Changing a nanobody against an Mtc1 family protein

The target is an Mtc1 family protein: MATWTWRFEKSDGAETEPAVEPEEFTTQGDAESWLGEYWKPLLAGGAEQVRLFEDATEIYGPMSLKAAEEA

The starting nanobody is: EVQLVESGGGLVQPGGSLRLSCAASGFTISDYHMSWVRQAPGKGLEWIGRISSGGRINFNPSLESLVTISRDNSKNTLYLQMNSLRAEDTATYYCARSKKKALLPFLPGDMDVWGQGTTVTVSS

Structure prediction before any mutation:
Amino acid sequence: MATWTWRFEKSDGAETEPAVEPEEFTTQGDAESWLGEYWKPLLAGGAEQVRLFEDATEIYGPMSLKAAEEA
Amino acid sequence: EVQLVESGGGLVQPGGSLRLSCAASGFTISDYHMSWVRQAPGKGLEWIGRISSGGRINFNPSLESLVTISRDNSKNTLYLQMNSLRAEDTATYYCARSKKKALLPFLPGDMDVWGQGTTVTVSS
């Protein structure tokens, strides 16, 4: 069973510690719902972009959290 | 049957331009938020931008200077204009329809209809 995780980064791709405790998910949908819930405190706390992984495989990203503000 | 079909991909030189089309059938594109998404070989999906049902356009900030999104409602067709293309823009380009209740503009799980993609290769 695959584990879904987010990687949190500065805009240059350097990994950073998120202000919201990261979680592991069993589905992509749960990972995405979590991001929809917490993107504001993540961005305020210094995470600028994210990538989504299924185990070690990058599935999605990089994606700037600032795009959520401009929607 | 709801369907999206991309076209216009091909080989282009660095610095060149290309316009991609996305023909929709089975629904009216102006009723939905519509996105362009790309996937470079061996990489994950990358959201390019969205045009809302009301016509407002939002882009991935990293790509904003390179792309323009438009639609022609009379042809039920979405367009992606790409300029100043670079080798790193080599990818398969998809159009996608967003679910009506999506909270974020860029999450793939909130896109319920996808095209098969059209491939753009930027090579000298």

Every structure and outcome here is computed rather than measured, with each effect drawn from a comparison of predicted interfaces.

1. Where L107->N is made, the binder's predicted affinity drops steeply. In the starting design, our template, this CDR3 leucine rests against target E32, but with asparagine the binder finds no reliable placement. The two side chains are similar in size, so the loss of nonpolar surface is the likely cause. The template keeps L107.

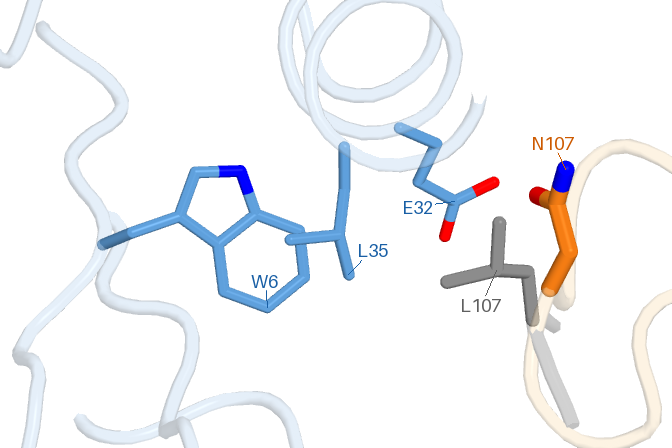
L107->N near target W6, E32 and L35, overlaid on the template's pose, with the old side chain gray, the new one orange and target residues blue. In every panel, a dashed line is a polar contact in that particular model; the text follows the consensus of the predictions, so the two can differ.

2. On changing R56->W in CDR2, modelled binding suffers badly. The arginine hydrogen bonds to the backbone of target E70 and A71, whereas the tryptophan variant cannot be positioned with confidence. A rigid ring probably cannot reproduce the reach and hydrogen bonding of a long, flexible arginine, and R56 stays.

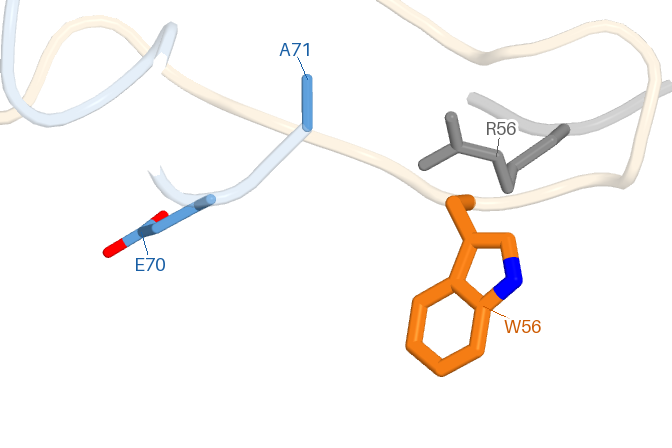
R56->W beside target E70 and A71.

3. P108->V in CDR3 leaves the nanobody a stronger binder in prediction. Proline lies against target Y60, while valine makes a backbone hydrogen bond to target E32. Proline has no backbone NH to donate and restricts a loop's shape, so removing it may matter as much as adding valine. The whole binder also shifts. Its L45 trades backbone pairing with target I59 and G61 for a backbone hydrogen bond to target Q28, and its P61 leaves target S64. Binder S62 now bonds to the backbone of target G61, and binder F106 reaches target L35. The gain may come from this wider rearrangement, and the V108 design becomes the template.

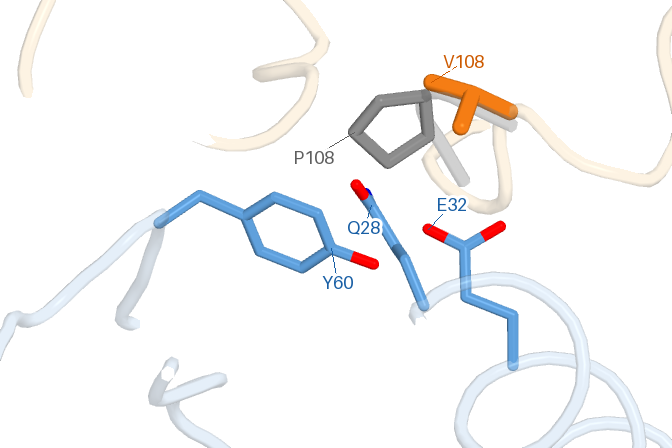
P108->V with target Q28, E32 and Y60.

4. Under F106->D in CDR3, the interface is expected to become much weaker. Phenylalanine sits among target L35, V50, Y60 and M63, and with aspartate no dependable complex emerges. The change removes a large ring and offers a charge to a hydrophobic patch, which probably cannot repay the cost of stripping away its water. F106 is retained.

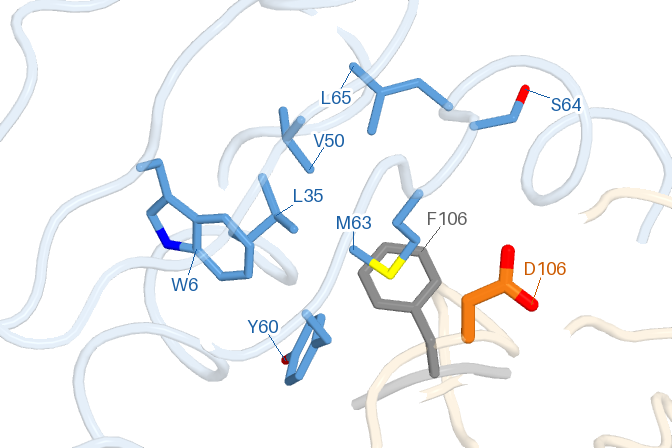
F106->D among target residues including L35, V50, Y60 and M63.

5. Following L104->Y in CDR3, computed binding to the target is greatly reduced. Leucine nestles against target L35, W39 and A68, but the tyrosine variant's position is uncertain. These helical residues seem to suit a compact aliphatic group better than a longer ring with a polar tip. The template is unchanged.

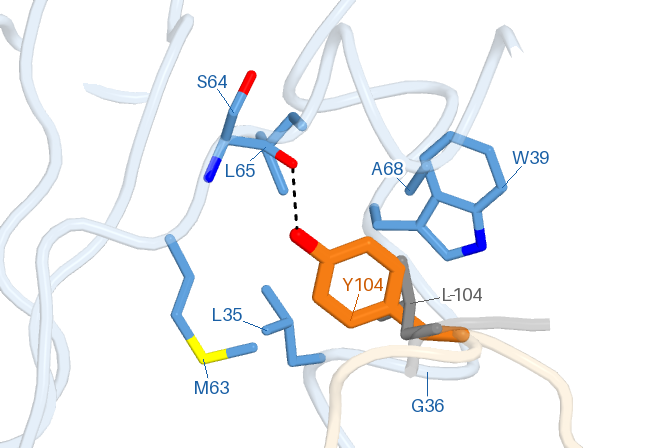
L104->Y near target L35, W39, L65 and A68.

6. With R50->D in CDR2, the binder is predicted to grip the target less well. Arginine only grazes target A71, and aspartate makes no lasting contact. So small a difference in contacts does not explain the result, although arginine may help indirectly by supporting nearby parts of the binder. R50 stays.

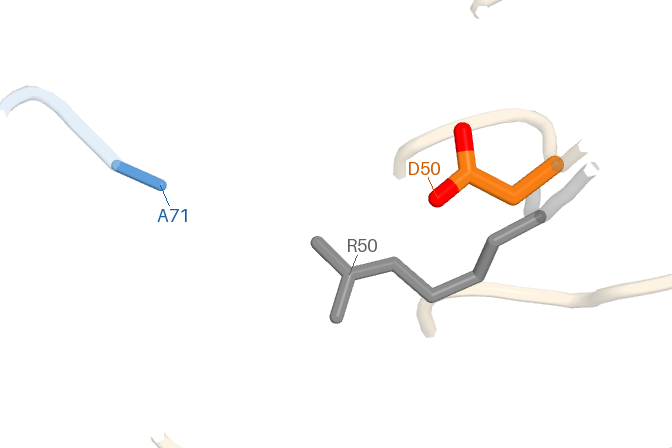
R50->D with target A71.

7. Where L107->H is made, modelled affinity falls sharply. The template's leucine still leans on target E32, while histidine leaves the binder without a convincing bound arrangement. Even a glutamate has a short hydrocarbon stem, and leucine may cover it better than a polar ring can. The change is discarded.

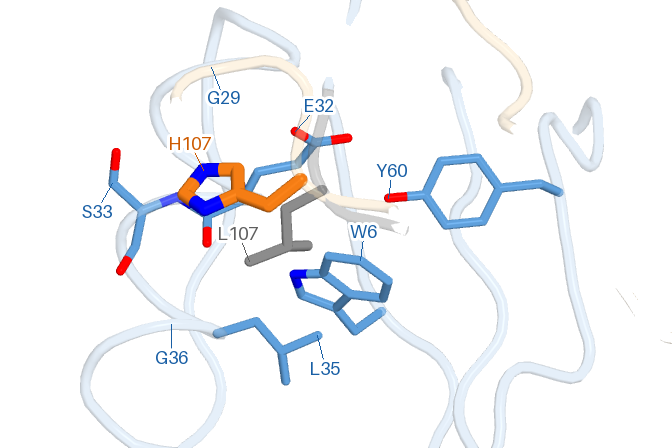
L107->H overlaid on the template's pose, near target W6, E32, L35 and Y60.

8. On changing L107->R, predicted binding suffers severely. Since leucine touches target E32, one might expect arginine to form a salt bridge there, yet no trustworthy complex results. An opposite charge helps only if geometry lets the groups meet, and here nonpolar packing appears to be worth more. The template keeps its leucine.

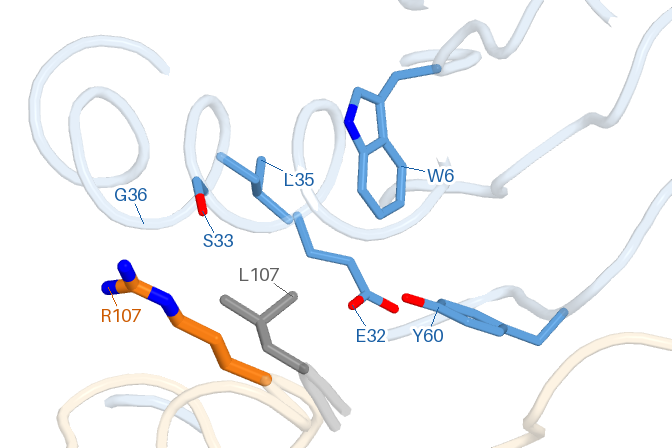
L107->R near target W6, E32, S33 and Y60.

9. L107->D leaves the nanobody a far weaker binder by computation. Leucine's contact with target E32 gives way to an unresolved placement. Aspartate could repel that glutamate, but neutral and positive replacements also fare badly, so the simplest shared explanation is the loss of leucine's hydrophobic shape. L107 is carried forward.

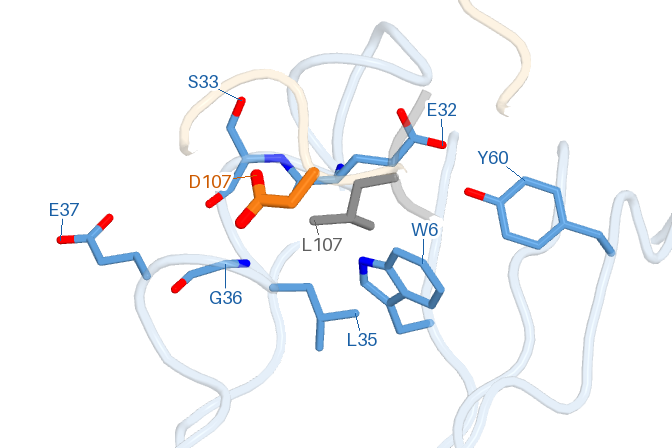
L107->D near target E32, S33, L35 and E37.

10. Under L103->E in CDR3, the modelled interface becomes stronger. Leucine merely brushes target W39, A68 and A71. Glutamate lies against target W39, hydrogen bonds to it and forms a salt bridge with target K40, while binder L104 gains contact with target L65. A loosely used hydrophobic side chain has apparently given way to one that matches both a hydrogen bond donor and a positive charge. The template now carries E103 and V108.

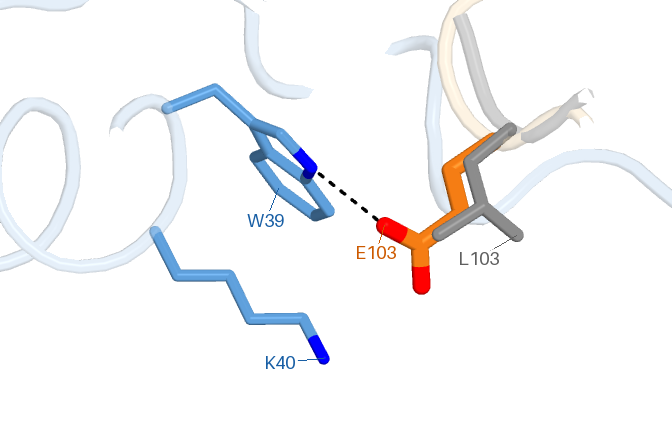
L103->E with target W39 and K40.

11. Following P105->N in CDR3, predicted binding is reduced. Proline rests on target A67, whereas asparagine finds no consistent partner, and neighbouring binder L104 loses target L65. This proline may both supply packing surface and hold the loop in a useful shape. Compare binder position 108, and note that each proline has to be judged in its own setting. P105 stays.

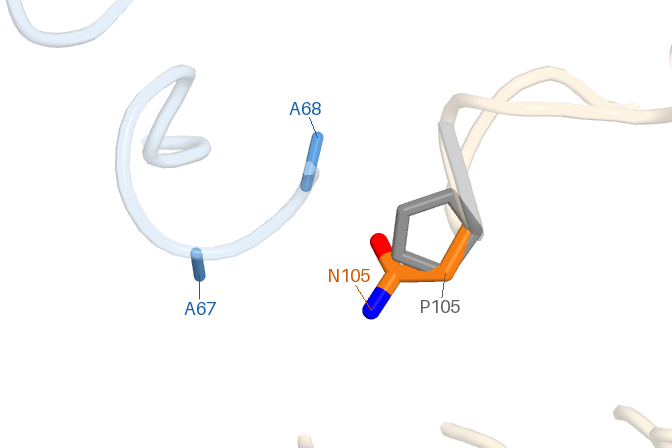
P105->N beside target A67 and A68.

12. With L104->Y, now made alongside binder E103, the binder is expected to grip the target much less well. Leucine here contacts target L35, W39, L65 and A68, and tyrosine again yields no credible docked arrangement. Seeing this on two templates strengthens the inference that the ring fits the site poorly. L104 is kept.

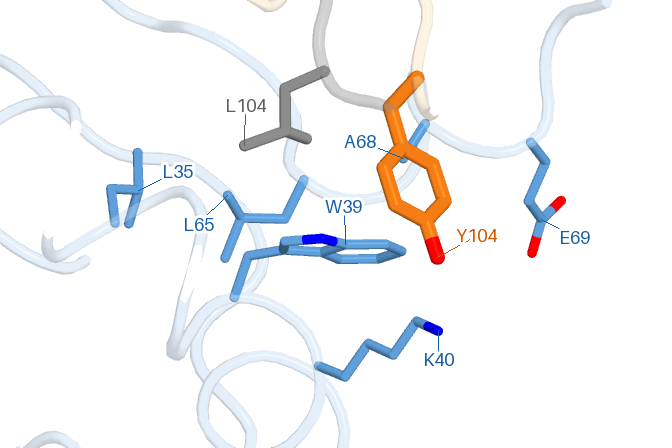
L104->Y overlaid on the template's pose, near target L35, W39, L65 and A68.

13. Where E103->K is made, computed affinity plunges. Lysine touches target G36 but gives up glutamate's interactions with target W39 and K40. The binder also moves, recovering the starting design's contacts of its L45 with target I59 and G61 and of its P61 with target S64. In exchange, binder L45, N60 and S62 lose their links to target Q28, M63 and G61, respectively. Repulsion from target K40 is a plausible cause, and it fits the advantage of glutamate over neutral leucine. The template retains E103.

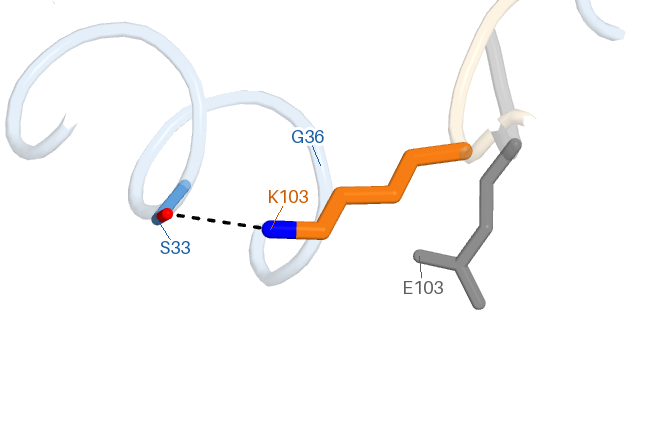
E103->K near target S33 and G36, with the template overlaid on the variant's pose.

14. On changing R50->Y, binding is predicted to suffer heavily. Neither side chain holds a stable contact with the target. Elsewhere, binder L104 loses target L65 and A68, while binder P61 picks up target P62. The effect therefore looks indirect, perhaps passed along through the way CDR3 is seated. The change is dropped.

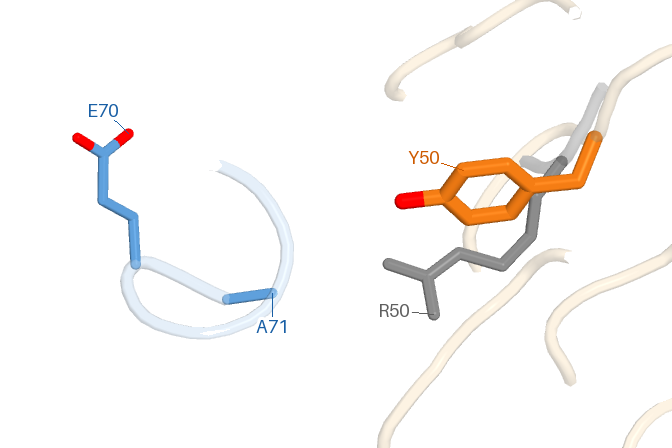
R50->Y with target E70 and A71.

15. S52->R in CDR2 leaves the nanobody about as good a binder in prediction. Serine has no regular target partner, and arginine only skims target E70 and A71. Such a glancing approach to the end of the target chain probably adds little, even with an acidic residue close by. The template keeps S52.

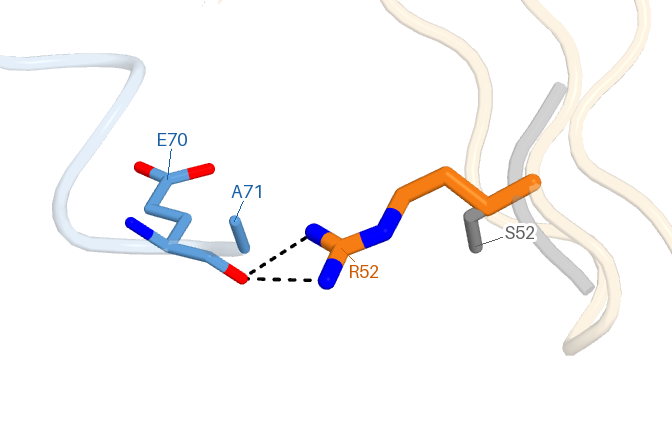
S52->R beside target E70 and A71.

16. Under R50->G, the computed interface becomes far weaker. Glycine, like arginine, makes no persistent target contact, but binder S62 loses its hydrogen bond to target G61 and binder L104 parts from target A68. Acidic, aromatic and minimal replacements all do worse here, which suggests a supporting role for arginine that its direct contacts do not reveal. R50 remains.

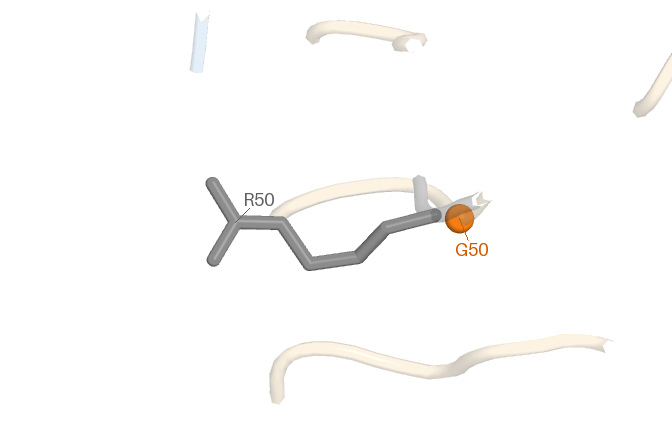
R50->G, with the template overlaid on the variant's pose and no target residue near enough to draw.

17. Following N58->S in CDR2, modelled binding is essentially unaltered. Asparagine hydrogen bonds to the backbone of target E70 in the starting design, but in the current template it has no steady partner, and neither does serine. There seems to be little to lose or gain, and N58 is left in place.

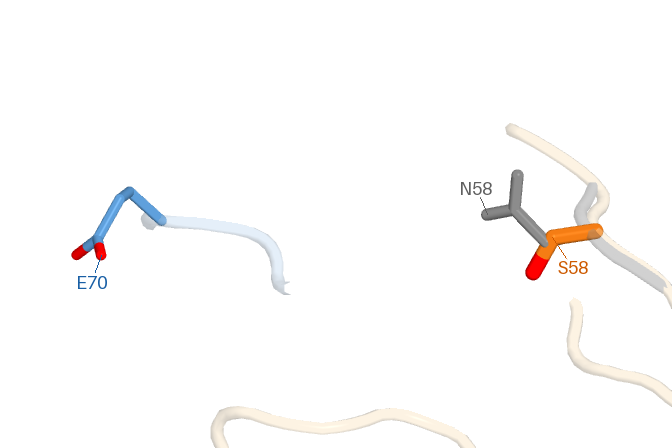
N58->S with target E70.

The best design overall carries L103->E + P108->V. It is predicted to bind far better than the starting nanobody, with moderate confidence in the modelled interface. Its sequence is: EVQLVESGGGLVQPGGSLRLSCAASGFTISDYHMSWVRQAPGKGLEWIGRISSGGRINFNPSLESLVTISRDNSKNTLYLQMNSLRAEDTATYYCARSKKKAELPFLVGDMDVWGQGTTVTVSS

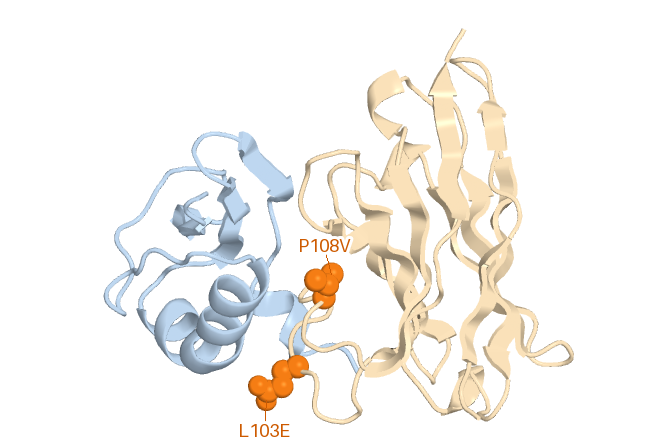
The final complex, with the target pale blue, the binder pale orange and the side chains from L103->E + P108->V as orange spheres.

Against this target, the predictions favor a mostly hydrophobic CDR3 with a well-placed negative charge. Binder position 103 does best with glutamate, facing target W39 and K40. Binder L104 supplies a compact aliphatic group for target L35, W39, L65 and A68, and binder P105 meets target A67. Binder F106 offers an aromatic ring to target L35, V50, Y60 and M63. Target E32 is held by nonpolar packing from binder L107 and by backbone hydrogen bonds from binder V108 and G109, with valine preferred to proline at 108.

Beyond CDR3, the predictions favor arginine at binder position 56, which reaches the backbone of target A71, and at 50, where its role appears indirect. The binder's framework residues L45, E46, W47, N60 and S62 also contact the target, though their preferences are untested, and the changes tried at 52 and 58 make little difference. What the predictions advise against in the binder is lysine at 103, tyrosine at 104, polar or charged replacements from 105 to 107, and giving up R50 or R56.